Substitutions in a minibinder against a Thermoprotei peroxiredoxin

Target peroxiredoxin: MPVSRNIKTLKTTSVLVKPATVVTKIRNFTLTQDIPKGIGGEDKGPTPTEVLLASLAGCIGIVMAYHSERFNVDIDELKIDVEGDYDPRGFMGYNVKAGFTEIRARIEIKSNSPRDRVEELVRFVESHCPISDTLTSPTKVSIKYSLK

Starting minibinder, 94 residues: GSKILKDLKKLKKEVKKQKGKSTDPREIENLKIIIGHIERAEDILKNGKGDEKDQQEILDLLLNIMMVLLLMMRNNPKLRKFYDKAKKIFDAAQ

The predicted pose of the binder on its target:
Amino acid sequence: MPVSRNIKTLKTTSVLVKPATVVTKIRNFTLTQDIPKGIGGEDKGPTPTEVLLASLAGCIGIVMAYHSERFNVDIDELKIDVEGDYDPRGFMGYNVKAGFTEIRARIEIKSNSPRDRVEELVRFVESHCPISDTLTSPTKVSIKYSLK
Amino acid sequence: GSKILKDLKKLKKEVKKQKGKSTDPREIENLKIIIGHIERAEDILKNGKGDEKDQQEILDLLLNIMMVLLLMMRNNPKLRKFYDKAKKIFDAAQ
């Protein structure tokens, strides 16, 4: 059952620093995104597409960390690799899908806990990771602008 | 093919001329990057196997040239002519 009265809003504010550096403020943190020099950027941070992959890995890891004790899983080491495929012609305005066509996550878990418990934890993570759910289910995206 | 190579050599000559007269260090650096992409594409066309992997790398390099030029046009709109030429080569090659 959706519980709309429990909806929380997260906010970020970003500013373009020309040519293509985007500096984002998130609470007391700063995240810098950029483009490699080979395509005209200054390489001052990861690209937005790389940050999307990193956010998925972060979400998987944090959900596992929060819930491992509930599943009686003791995680000794956790490594998460994420990769994605996309066609950069979409960014350039060609008529192809601009977003990732596939994203793949690999989770490496070092644990002496029983395999069935680890498997239950992983299934829980797959079902309750907010970033994974956002990527695999339709999410409304609204863009409004104002010209000053 | 040989038309793409001819067009790349012509574009490289024009880009080198622009680099030689530019006084903007950021423009000069980006024009050097474009020349490097052109030279890599020329090398693949001259010395490569001509297979699908080579063709894809050439397309990637051409797209990279376009992306650099698109950002540069914000500071120097006269560079649009280079963008249009690079796009024409890319569209013909794919």

The site comprised target loop residues K18 to A20, a glycine-rich loop from K37 to E42, and a helical patch of P88, R89, F91 and M92 with Y94 just beyond it. Binder helix 3 laid mostly nonpolar side chains across target I39, G40 and M92. Helix 2 ran beside the glycine-rich loop, and helix 4 met target R89 and Y94.

All structures and binding effects described here came from computation rather than experiment. Each trial was compared with its parent, the best design up to that point.

Trial 1 introduced L71I and R74Q, and predicted binding improved. The branched I71 stayed against target G40 but rested on P19 instead of A20. Q74 kept the arginine's packing and backbone hydrogen bond with target P19, so that interaction apparently needed no positive charge. Either substitution could have supplied the gain, and both were carried forward.

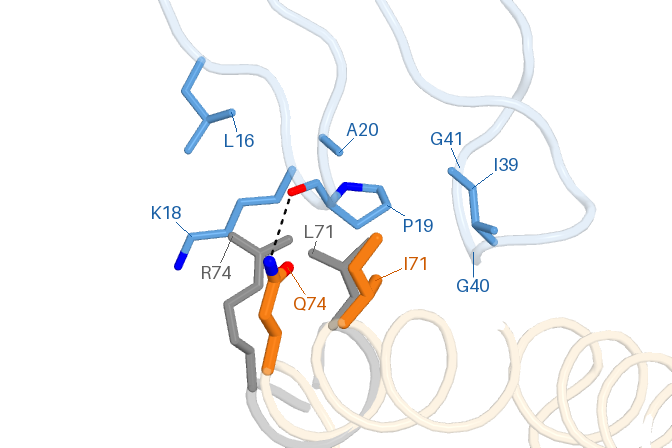
L71I and R74Q near target P19, A20 and G40, with old side chains in gray, new ones in orange and target residues in blue. Only one of the repeated predictions is pictured each time, with dashes for its possible hydrogen bonds; the text follows the consensus of the predictions, so the two can differ.

In trial 2, L63Q with I71Q scored far below the parent. L63 had lain against target P88, R89 and M92, and I71 against target P19 and G40. The variant could not be placed reliably, so its contacts were unknown. Burying polar amides at these nonpolar positions was probably costly.

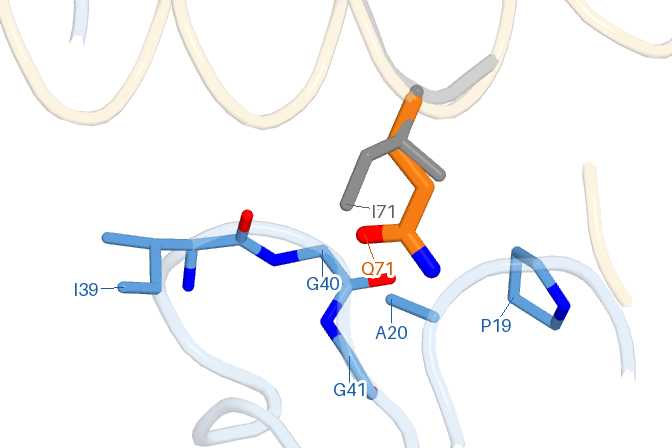
I71Q near target P19 and G40, with the variant overlaid on the parent's pose.

Trial 3 combined M67V, V68I and Q74Y, and predicted affinity fell sharply. The shorter V67 still met target I39 and M92 but no longer reached F91, while Y74 lost the hydrogen bond to the target P19 backbone. Binder I33 also lost target K37. New packing of I68 against target G38, and of binder Y83 against target M92, evidently did not compensate.

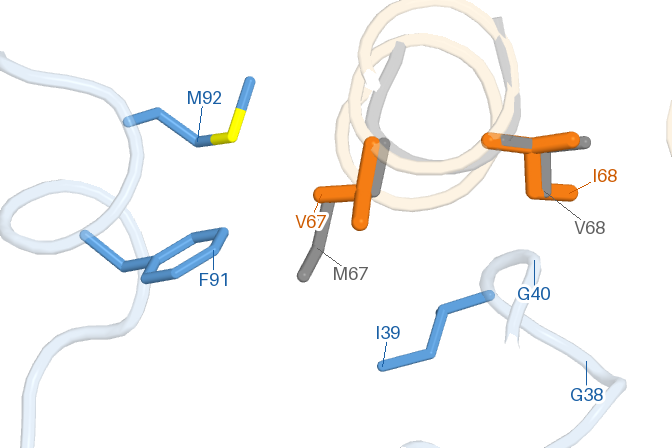
M67V and V68I beside target G38, I39, F91 and M92.

With R26Q, Y83K and Q94A, trial 4 underperformed in silico. The neutral Q26 lost the salt bridge to target E42 and the hydrogen bond that R26 made to the target G40 backbone in the parent. A94 could not hydrogen-bond to target R89. Y83 had only grazed target M92, yet binder L63 and M66 also lost their hold on that residue, so the cost may have been both polar and nonpolar.

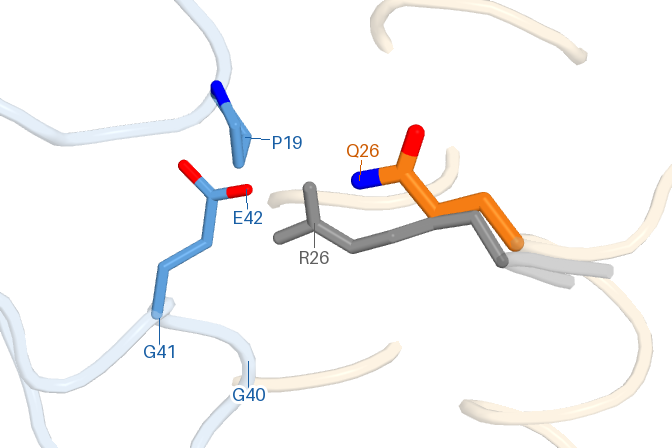
R26Q beside target G40 and E42.

Trial 5 paired I33V with K87H and reduced predicted binding. Valine, one carbon smaller than isoleucine, kept target G38 but lost K37. H87 formed a hydrogen bond to target Y94, which the lysine had merely brushed. Such a bond competes with water and may have been worth less than the lost packing.

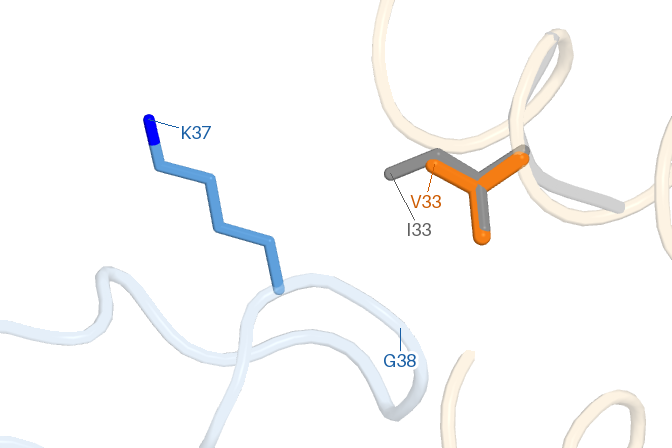
I33V next to target K37 and G38.

I33V recurred in trial 6, this time with M66I, and the variant scored far below the parent. V33 again lost target K37, and I66 scarcely reached target M92, against which the methionine had rested. The larger drop than in trial 5 suggested that a long, flexible side chain suited position 66, although neither trial isolated a substitution.

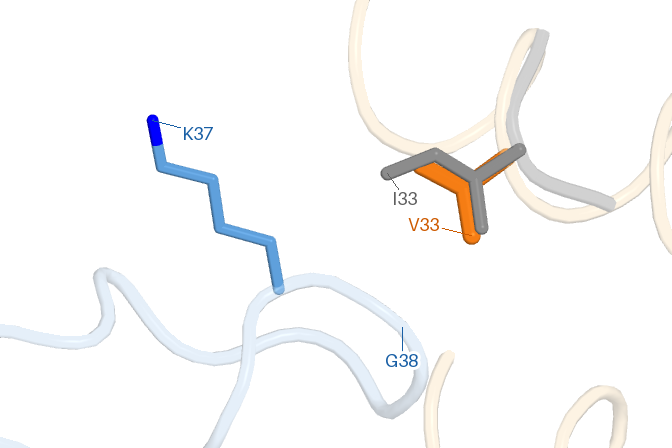
I33V with target residues K37 and G38.

Trial 7 made E29D, Y83V and Q94N, and predicted affinity fell. The smaller D29 and V83 gave up marginal contacts with target K37 and M92, respectively. N94, a methylene shorter than glutamine, lost the hydrogen bond to target R89. Binder M66 also came away from target M92, as in trial 4, hinting that Y83 helped position its neighbors.

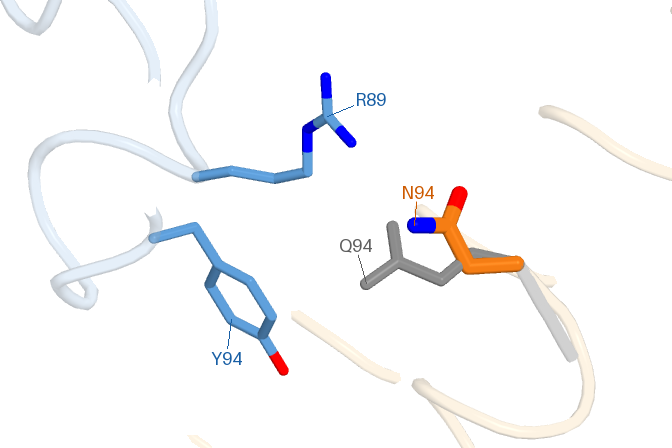
Q94N near target R89 and Y94.

For I33E, M67L and Q94M in trial 8, predicted binding was greatly reduced. No dependable binding geometry emerged, leaving only the parent's contacts as a guide. Glutamate put a charge where I33 had packed against target K37 and G38, leucine may have fitted poorly among target I39, F91 and M92, and methionine lacked the amide that had bonded to target R89.

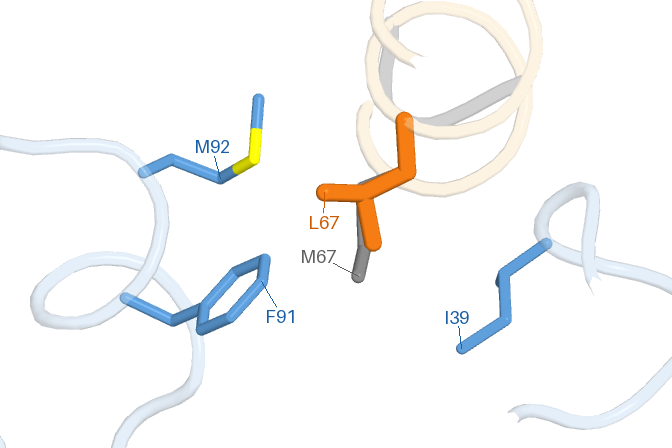
M67L among target I39, F91 and M92, with the variant superimposed on the parent's pose.

Trial 9, carrying R26K and N30R, outperformed the parent in silico. K26 retained the salt bridge to target E42 but not the hydrogen bond to the G40 backbone. R30 took over that bond, where asparagine had made only a glancing contact, and added its own salt bridge to target E42. Flanking the glutamate with positive charges while keeping the backbone bond plausibly explained the gain. This variant became the parent.

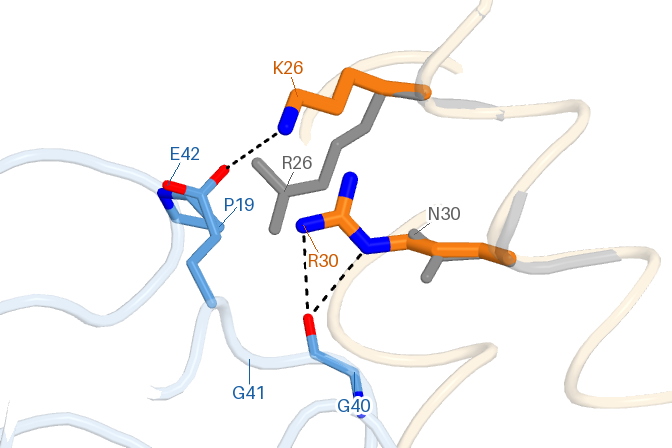
R26K and N30R beside target G40, G41 and E42.

In trial 10, G20A, L62I and M72L raised predicted affinity. None of these binder positions contacted the target consistently before or after, so the contacts did not explain the result. Alanine favors a helix more than glycine does and might have steadied helix 1, but its effect was not tested alone. All three substitutions were retained.

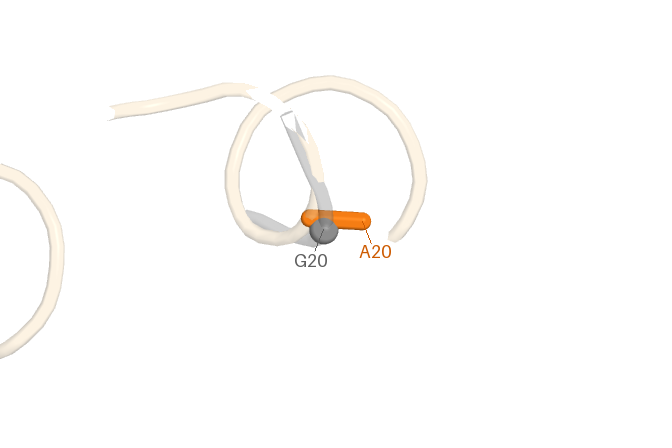
G20A in the binder, with no target residue near enough to be shown.

Trial 11 tested L63Y and F90L, which together scored far below the parent. Y63 kept target M92 but lost P88 and R89, suggesting that its ring could not settle where leucine had. L90 lost target R89 and only skimmed Y94. Phenylalanine offers a broad, flat face to arginine and tyrosine, which the smaller leucine probably could not replace.

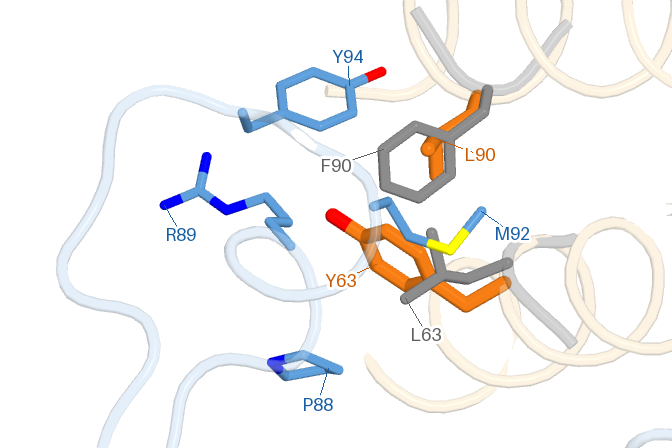
L63Y and F90L with target P88, R89, M92 and Y94.

M67S and F90Q followed in trial 12, and predicted affinity dropped steeply. S67 remained against target I39 and M92 but, like valine earlier, fell short of F91. Q90 lost target R89 and kept only a faint contact with Y94. Both substitutions exchanged a large hydrophobic side chain for a smaller polar one, presumably burying less nonpolar surface.

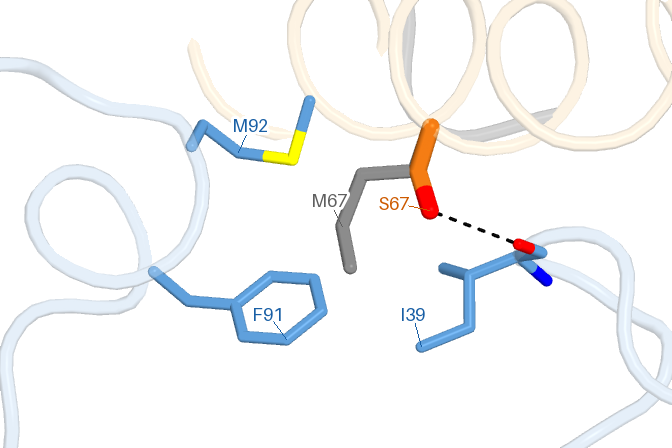
M67S beside target I39, F91 and M92.

Trial 13 brought together R30Y, L63V and F90I and underperformed by a wide margin in silico. Y30 lay against target G40 and hydrogen-bonded to the G41 backbone, but could not form the salt bridge to E42. V63 reached only target P88, and I90 hardly met target Y94. Binder Y83 gained packing with target M92, apparently too little to offset losses spread across the interface.

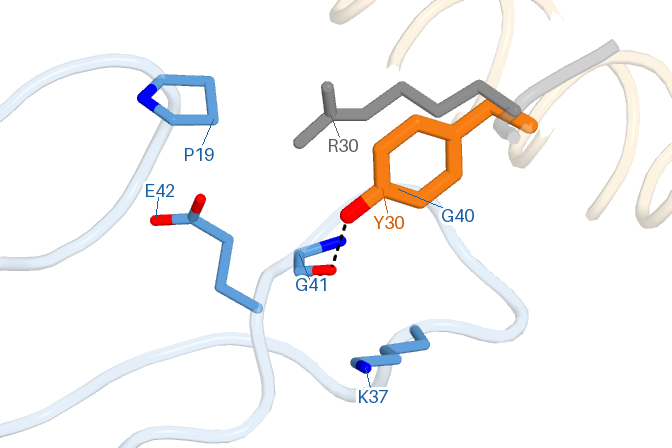
R30Y near target G40, G41 and E42.

With H37Q and M66F in trial 14, predicted binding was strongly reduced. Q37 preserved the hydrogen bond to the target G38 backbone but lost the packing supplied by the histidine ring. F66 touched target Y94 as well as M92, while binder L63 lost target R89. The rigid phenyl ring may have disturbed nearby packing, though its effect could not be separated from that of H37Q.

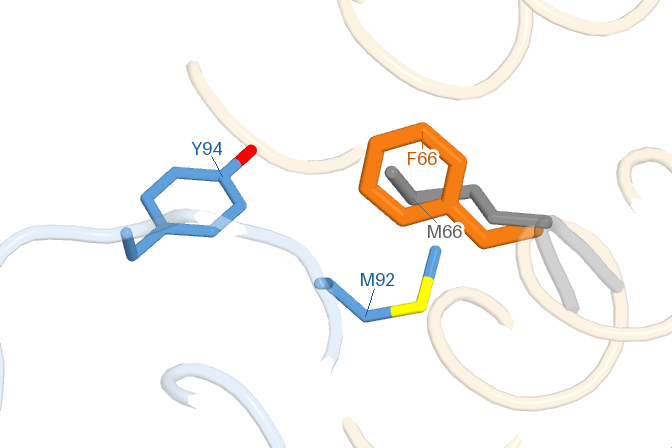
M66F next to target M92 and Y94.

Trial 15 combined E29D with V68W and scored far below the parent. The variant had no trustworthy placement on the target. E29 had been at the fringe of target K37, whereas V68 had sat directly against target I39 and G40. Crowding of that loop by the bulky tryptophan seemed the likelier cause, although E29D had also been part of an underperforming variant in trial 7.

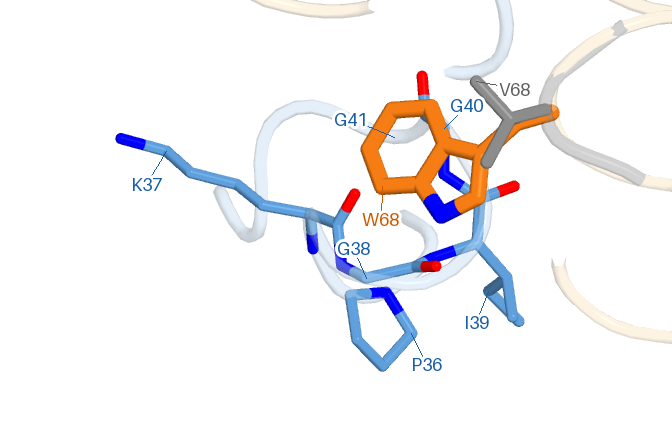
V68W beside target G38, I39 and G40, with the variant overlaid on the parent's pose.

Q55H, D60S and N75I, in trial 16, left predicted binding essentially unchanged. These helix 3 positions made no persistent target contact with either the old or the new side chains, consistent with their tolerating quite different chemistry. The parent was kept.

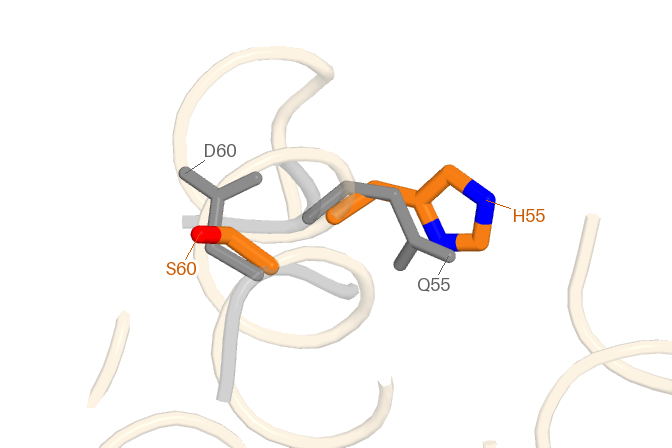
Q55H and D60S in the binder, with no target residue close enough to appear.

Trial 17 introduced I71E, F90M and Q94N, and predicted affinity fell a long way. The modelled complex was too uncertain to assign new contacts. Glutamate would have placed a charge where I71 met target P19 and G40, and methionine removed the ring that had faced target R89 and Y94. Asparagine at binder position 94 had already failed to hold the bond to target R89 in trial 7.

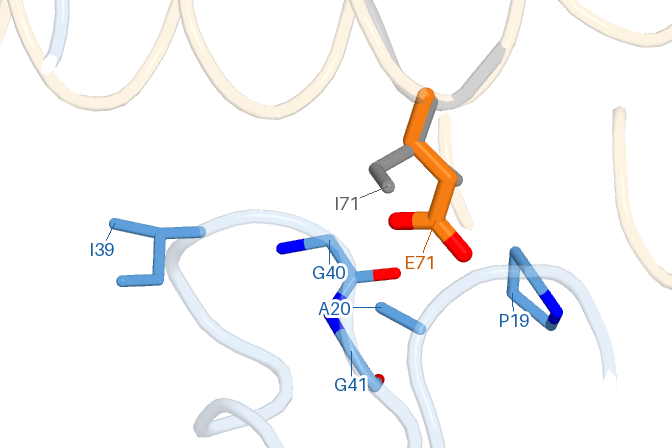
I71E near target P19 and G40, with the variant superimposed on the parent's pose.

The best design overall was the one from trial 10, which carried G20A, R26K, N30R, L62I, L71I, M72L and R74Q. It scored far above the starting design, and its interface was predicted with confidence.

Final minibinder: GSKILKDLKKLKKEVKKQKAKSTDPKEIERLKIIIGHIERAEDILKNGKGDEKDQQEILDLILNIMMVLLILMQNNPKLRKFYDKAKKIFDAAQ

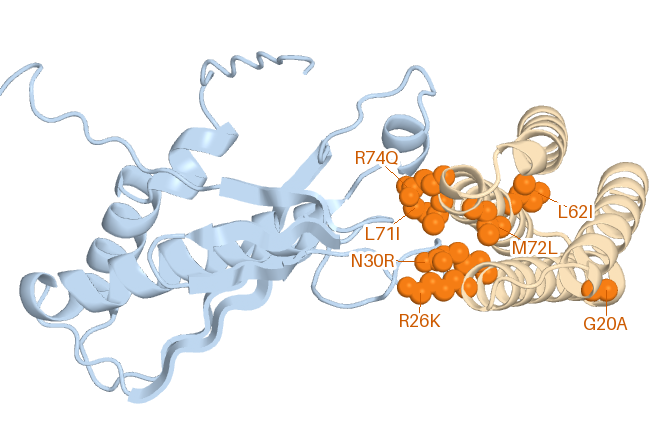
The final complex, with the target in pale blue, the binder in pale orange and side chains that differ from the start as orange spheres.

Taken together, the predictions favored a closely fitted nonpolar face on binder helix 3. L63 covered target P88, R89 and M92, M66 and L70 lay against target M92, and the long M67 spanned target I39, F91 and M92. Compact V68 and I71 suited the surface around target G40. On helix 4, the favored residue against target R89 and Y94 was the aromatic F90, and on helix 2, I33 had the reach to cover target K37 and G38.

Around this core, the predictions favored positive side chains at binder positions 26 and 30 facing target E42. Binder R30, H37 and Q74 supplied hydrogen bonds to the target backbone at G40, G38 and P19, respectively, while binder D91 bonded to target Y94 and binder Q94 to target R89. Because substitutions were always made in groups, each positional preference remained an inference. On that evidence, the changes to avoid were polar or charged residues in the nonpolar face, shorter side chains at binder positions 33, 66, 67, 90 and 94, and bulky rings at binder positions 63, 66 and 68.